# Nanobody variants against a Micrococcales lactoylglutathione lyase

The target was lactoylglutathione lyase from Micrococcales, or possibly one domain of it. Its site combined a short helix, neighbouring loops and strand residues, and held several aromatic side chains.

Target sequence: MARMIFVNLPVSNLDVADAFYDGLGFTKIGPFSNDVASAWRIDENIWVMLLLPGFYSTFLREGDQPSTPSGTQQKLNALSADSREEVDAFVAAAATHGGRVYRPAVEEMPGMYGAAVKDPDGHVWEIMWMDPALAGGA

Starting nanobody (VHH, 118 residues): QVQLQESGGGLVQAGGSLRLSCAASGTTLSIYNRGWYRQAPGKEREFVATISSYRKTYYADSVKGRFTISRDNAKNTVYLQMNSLKPEDTAVYYCAVLPGTIYPLNYWGQGTQVTVSS

Modelled complex:
């Protein structure tokens, strides 16, 4: 069975966050979405769950608190892209749907073209195209 | 198999109170979050309240201050005390088990009707 990942992000406003992830071209999954959480599918096995922080908190134990990206970042999310054009389009979509550019798109080395954006709550999404000749190498 | 049975629904006048119960059978649910959702005719099912195994609670804004969720782990039961009821609270109320952030939608009760008349 292929393994799946569900990336859970605390978000302060579901309507605002939904507009951003819809603008990125992710697919909203209505049956798993409601007024405190929304579900988004990036690819067959890659999901993003957006949860209001109070709801997110009910799944935490041991005094743990939801981490909001305000002066700190606990994780960097990264996606592959099929082309340099996809990287550029991703950055443009983020900037026009309530996010912002975090690192502008650059070719960091031959065959590796990438950028990073922030969503409305400050969660970082990197996107990188890698030449298929390089992707086969370790 | 986990089975959830809601009870305590009915007809009540605006401003009144009802207490819903949700008994579970088939396994002990003390380690899982428990919750209540509701669905009015022609509308999507919406979140009402949840209580964690550590008794941390979270409420929808529309019910905050009027509804109280609680649990009795010895009886494997979760409760929803509904005070100051309004006609817009009219819905079928469903209890749920929330084992994680992935909604395992197979753990719903059959629902109990609450009708609030003006």
């Amino acid at each position: 069975m292929a393994r799946m990942i569900f990336v859970n992000l605390p978000v302060s406003n579901l309507d605002v966050a939904d507009a951003f992830y819809d603008g990125l071209g992710f697919t909203k999954i209505g049956p798993f979405s409601n007024d405190v959480a929304s579900a988004w599918r990036i690819d067959e096995n890659i999901w993003v769950m957006l949860l209001l922080p109070g709801f997110y908190s009910t799944f935490l134990r041991e005094g743990d608190q939801p981490s909001t990206p305000s002066g700190t970042q606990q994780k960097l999310n990264a996606l592959s892209a099929d082309s340099r054009e996809e990287v550029d389009a991703f950055v443009a979509a983020a900037a026009t749907h309530g996010g912002r550019v975090y690192r502008p798109a650059v070719e960091e080395m031959p065959g590796m073209y990438g950028a990073a954006v922030k969503d409305p709550d400050g969660h970082v999404w990197e996107i990188m195209w890698m030449d298929p000749a390089l992707a086969g190498g370790a | 198999q986990v089975q959830l049975q809601e009870s305590g629904g009915g007809l009540v006048q605006a401003g009144g109170s009802l207490r819903l119960s949700c008994a579970a059978s088939g396994t002990t649910l003390s380690i899982y979050n428990r919750g209540w959702y509701r669905q009015a005719p022609g509308k999507e099912r919406e979140f009402v309240a949840t209580i964690s195994s550590y008794r941390k609670t979270y409420y929808a804004d529309s019910v905050k201050g009027r509804f109280t969720i609680s649990r009795d782990n010895a009886k494997n039961t979760v409760y929803l005390q509904m005070n100051s009821l309004k006609p817009e609270d009219t819905a079928v109320y469903y209890c749920a088990v929330l084992p994680g952030t992935i909604y395992p939608l197979n753990y719903w009760g059959q629902g109990t009707q609450v009708t609030v008349s003006s």

The helix ran through target Gly54, Phe55, Ser57, Thr58 and Phe59. Phe6, Asn8 and Met49 lay on strands, and Phe32, Asp35, Val36, Leu52, Leu60 and Arg61 in loops. Numbering was sequential along each chain, not by an antibody scheme.

All structures and binding effects here, however plausible, were computed rather than measured. Each variant carried nanobody mutations and was compared with the reference, the best design up to that point.

Variant 1. T50L+T101V+I102Y altered CDR2 and CDR3. Thr50 had packed against target Phe55 and Thr58, and Ile102 against target Phe6. Thr101 had hydrogen-bonded to target Asn8 and touched target Phe59. The combination was predicted to be very harmful, and no reliable pose emerged. Valine lacks threonine's hydroxyl, so a lost hydrogen bond may have contributed.

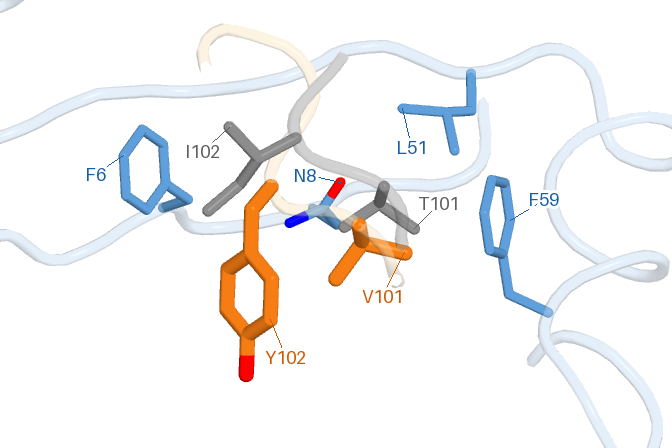
T101V and I102Y near target Phe6, Asn8 and Phe59, with old side chains gray, new ones orange and target residues blue. Each close-up shows one of several predicted models, with close polar atoms joined by dashes; the description keeps to bonds found in a majority of the models.

Variant 2. Y58W enlarged a CDR2 ring that lay against target Val36, Gly54 and Phe55. This was a far poorer predicted binder, with no dependable placement. The indole was probably too bulky for a spot so close to the helix backbone.

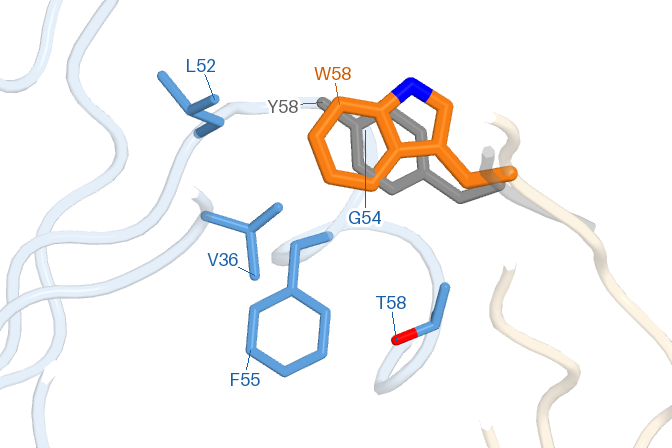
Y58W beside target Val36, Gly54 and Phe55.

Variant 3. N33R replaced the CDR1 asparagine that hydrogen-bonded to the backbone of target Thr58. The mutation was predicted to be strongly harmful, leaving the pose uncertain. Arginine likely overshot this short-range bond, and it brought positive charge toward target Arg61.

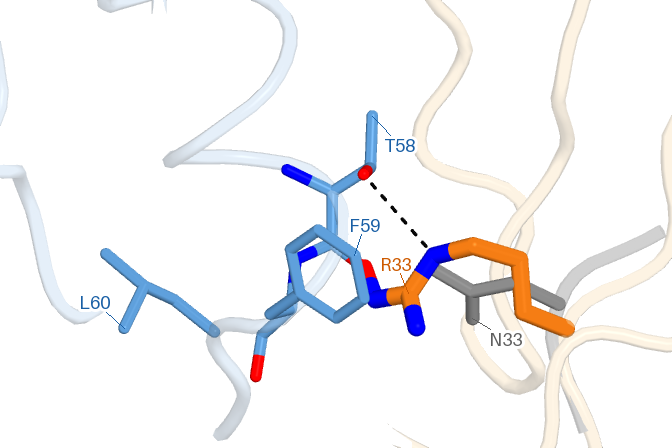
N33R beside target Thr58, Phe59 and Leu60.

Variant 4. I31S+L98Q+G100S made three positions more polar. Ile31 in CDR1 had no steady target contact, while Leu98 and Gly100 in CDR3 grazed target Phe59. A poorer predicted binder resulted, without a trustworthy pose. Polar groups may have suited that aromatic surface badly.

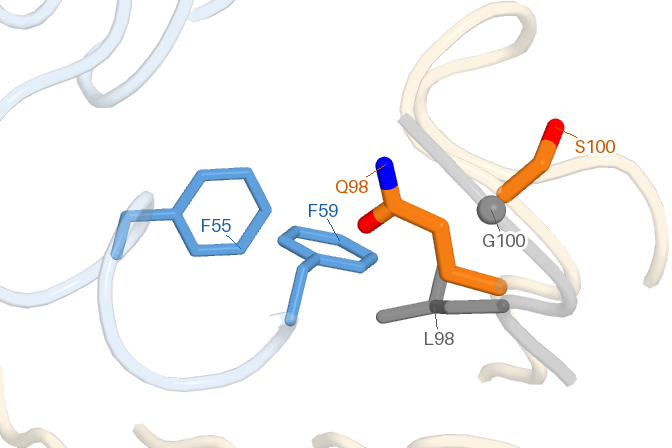
L98Q and G100S near target Phe55 and Phe59.

Variant 5. I31Y+S52L+G100M enlarged Ile31, Gly100 and the CDR2 residue Ser52, which rested on target Thr58. Together they were predicted to be very harmful, and the nanobody could not be placed with confidence. Crowding along the helix was plausible, though no single mutation could be blamed.

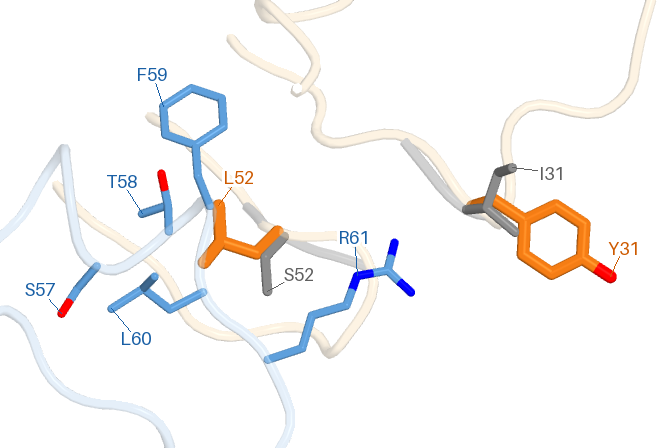
S52L and I31Y near target Thr58, Phe59 and Arg61, overlaid on the reference pose.

Variant 6. I31V trimmed one carbon from Ile31, which had no lasting hold on the target. It was predicted to be harmless but no improvement, so the reference stayed. Val31 only brushed target Arg61, consistent with a position at the rim.

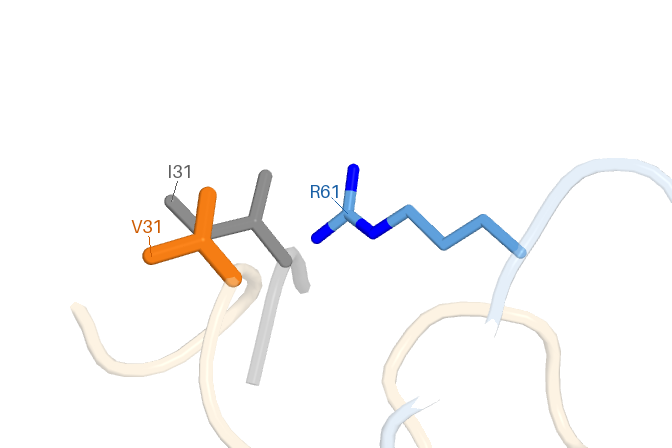
I31V beside target Arg61.

Variant 7. S53T+Y54K+Y58I changed three CDR2 residues. Ser53 had hydrogen-bonded to target Arg61, Tyr54 had leaned on that arginine, and Tyr58 had covered target Val36, Gly54 and Phe55. The variant was a much poorer predicted binder and lacked a credible pose. Repulsion between Lys54 and target Arg61, or loss of the flat ring at 58, could have been responsible.

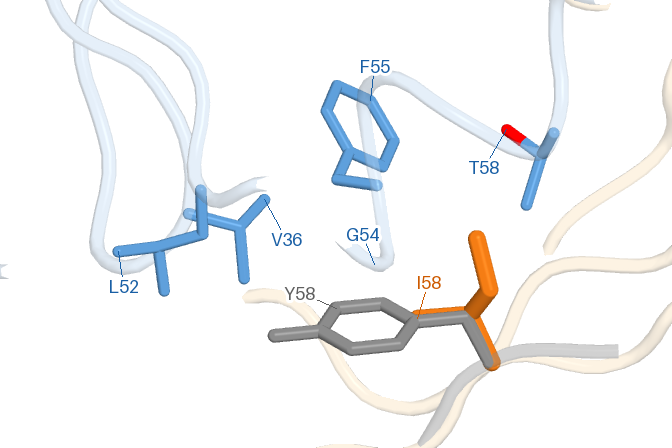
Y58I near target Val36, Gly54 and Phe55, overlaid on the reference pose.

Variant 8. S52T added a methyl group to the serine resting on target Thr58. This alone was predicted to be severely harmful, and no reliable complex was obtained. Nanobody position 52 apparently had little room for a branched side chain.

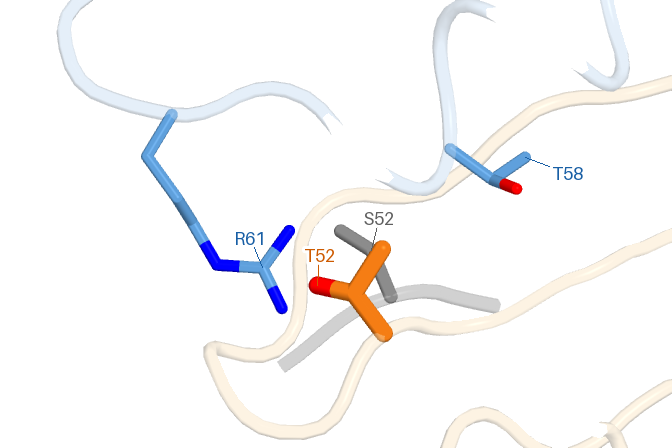
S52T near target Thr58 and Arg61.

Variant 9. Y54D put an acid in place of the tyrosine packed against target Arg61. The mutation was predicted to be helpful, and the variant became the reference. Asp54 made only slight contact with the arginine, but nanobody Asn33 gained a hydrogen bond to it. Removing the ring may have let the arginine reposition, with the nearby negative charge favouring it.

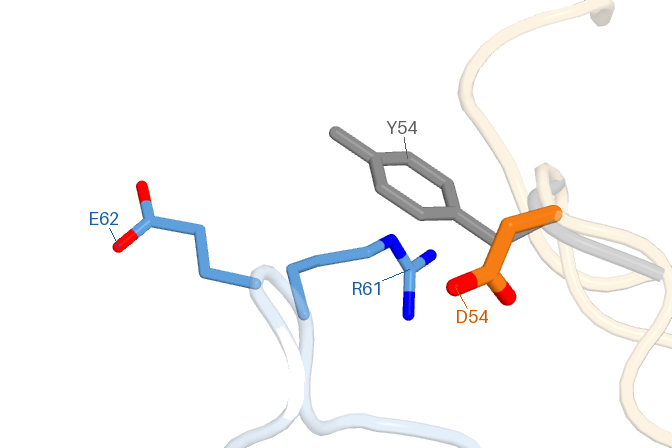
Y54D near target Arg61 and Glu62.

Variant 10. S52Q+S53P+L105G was built on the Asp54 reference. There, Ser52 lightly touched target Thr58 and Arg61, Ser53 hydrogen-bonded to target Arg61, and Leu105 in CDR3 skimmed target Phe32. The set was predicted to be highly harmful, with no settled pose. Proline has no hydroxyl and restricts the backbone, and glutamine may have overfilled position 52.

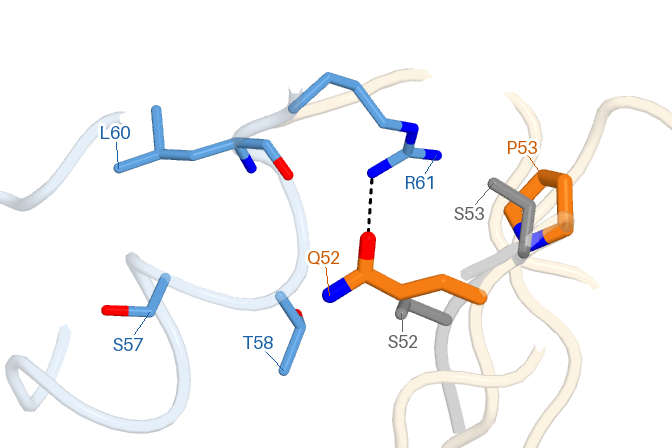
S52Q and S53P near target Ser57, Thr58 and Arg61.

Variant 11. I31V+Y58D+G100F changed Ile31, now grazing target Arg61, Tyr58 over target Val36, Gly54 and Phe55, and Gly100 at the edge of target Phe59. It proved a far poorer predicted binder, its position unresolved. Because I31V had been neutral earlier, the likelier causes were a charge on the hydrophobic patch or added bulk at 100.

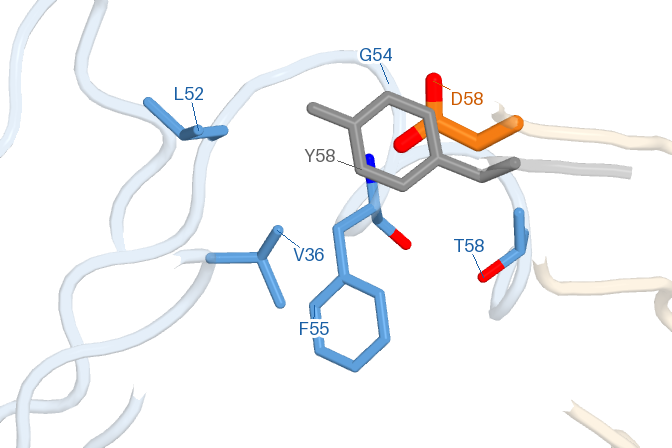
Y58D beside target Val36, Gly54 and Phe55.

Variant 12. S52Q+I102R+L105M replaced Ser52 near target Thr58, Ile102 on target Phe6, and Leu105 at the fringe of target Phe32. These mutations were predicted to be very harmful and gave no convincing pose. Arginine may have been a poor substitute for hydrophobic packing, though position 52 was also enlarged again.

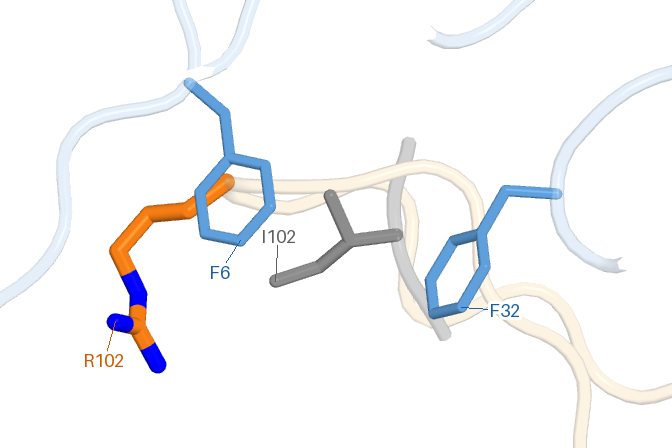
I102R near target Phe6 and Phe32, overlaid on the reference pose.

Variant 13. Y58F+I102P+Y103P removed the hydroxyl from the ring on target Val36, Gly54 and Phe55 and put two prolines in CDR3. Ile102 had packed on target Phe6, whereas Tyr103 had no steady contact in this reference. The variant was a better predicted binder and became the reference. Phe58 kept its contacts and added target Leu52, Pro102 stayed on target Phe6, and Pro103 met target Phe32 and Met49. Wider nonpolar packing and a stiffer loop could both have helped.

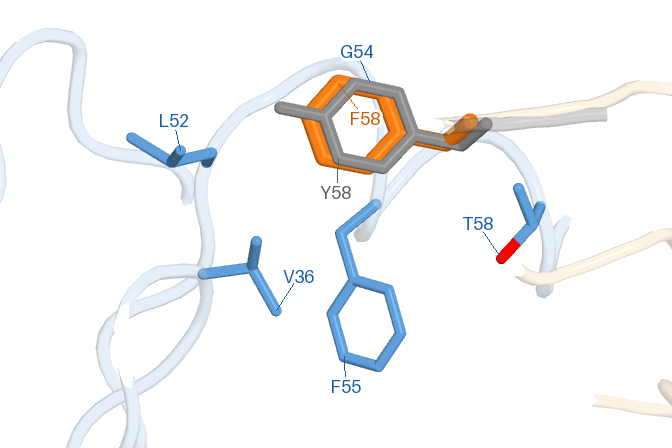
Y58F among target Val36, Leu52, Gly54 and Phe55.

Variant 14. Y32N+F58Y+G100V restored the hydroxyl to the ring contacting target Val36, Leu52, Gly54 and Phe55. It also replaced Tyr32 in CDR1, which had no steady contact, and Gly100 beside target Phe59. The result was a much poorer predicted binder with an unreliable pose. Tyr58 had been accommodated before, so crowding at 100 or a disturbed CDR1 seemed more likely explanations.

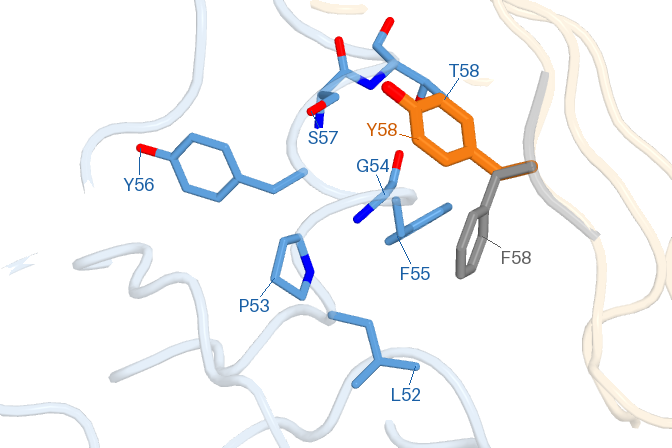
F58Y near target Leu52, Gly54 and Phe55, overlaid on the reference pose.

Variant 15. T28S+I31D+T50I changed Thr28 in CDR1, which made no steady contact, Ile31 at the edge of target Arg61, and Thr50 on target Phe55 and Thr58. The combination was predicted to be helpful and was adopted as the reference. Ser28 still had no steady contact, Asp31 formed a backbone hydrogen bond with target Arg61, and Ile50 extended its packing to target Phe59. Nanobody Asn33 also gained packing on target Thr58. Better hydrophobic filling and another acid near the arginine were plausible contributors, though neither was tested alone.

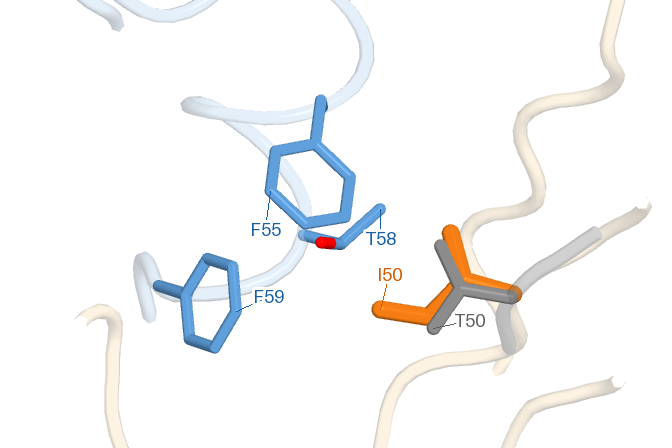
T50I against target Phe55, Thr58 and Phe59.

Variant 16. D31E+S52T+T101R altered Asp31, backbone-bonded to target Arg61, Ser52 on target Thr58, and Thr101, which bonded to target Asn8 and touched target Phe59. The trio was predicted to be strongly harmful, and no dependable pose remained. S52T had done similar damage alone, and the long Arg101 may also have fitted poorly.

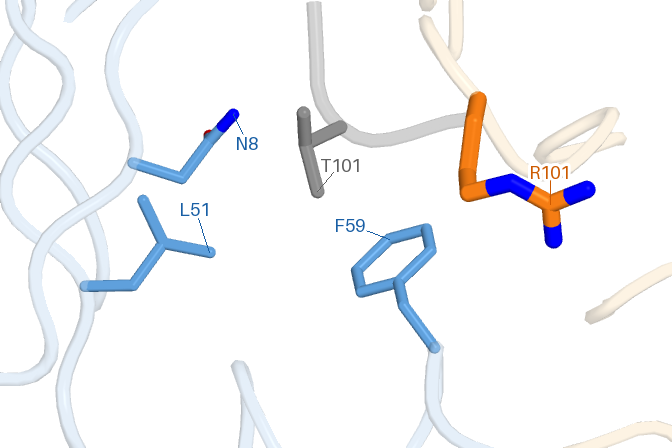
T101R near target Asn8, Leu51 and Phe59, overlaid on the reference pose.

The best design was variant 15, carrying T28S+I31D+T50I+Y54D+Y58F+I102P+Y103P. It was a far better predicted binder than the start, although its modelled interface was only moderately confident.

Final sequence: QVQLQESGGGLVQAGGSLRLSCAASGTSLSDYNRGWYRQAPGKEREFVAIISSDRKTFYADSVKGRFTISRDNAKNTVYLQMNSLKPEDTAVYYCAVLPGTPPPLNYWGQGTQVTVSS

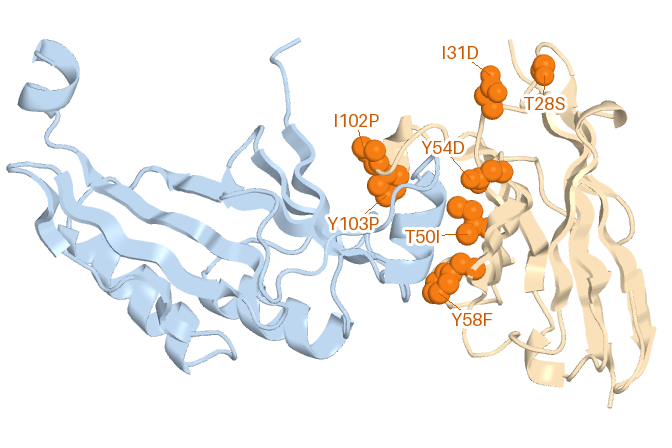
The final complex, with the target pale blue, the nanobody pale orange and side chains differing from the start as orange spheres.

The predictions favoured closely fitted hydrophobic residues over the target's helix and its neighbours. Nanobody Phe47, Ile50, Phe58 and Leu98 surrounded target Phe55, while prolines at 102–104 together covered target Phe6, Phe32 and Met49. They also favoured compact polar residues: nanobody Asn33 bonding to target Thr58 and Arg61, Ser53 to target Arg61, and Thr101 to target Asn8. Acids at nanobody 31 and 54 suited the surroundings of target Arg61, and nanobody Lys56 bonded to the backbone of target Ser57 and Leu60.

The clearest things to avoid, each tested alone, were nanobody Arg33, Thr52 and Trp58. From combined mutations only, the predictions also argued for keeping an aromatic ring at 58, a serine no larger than the original at 52 and glycine at 100, and against placing positive charge at 54, 101 or 102.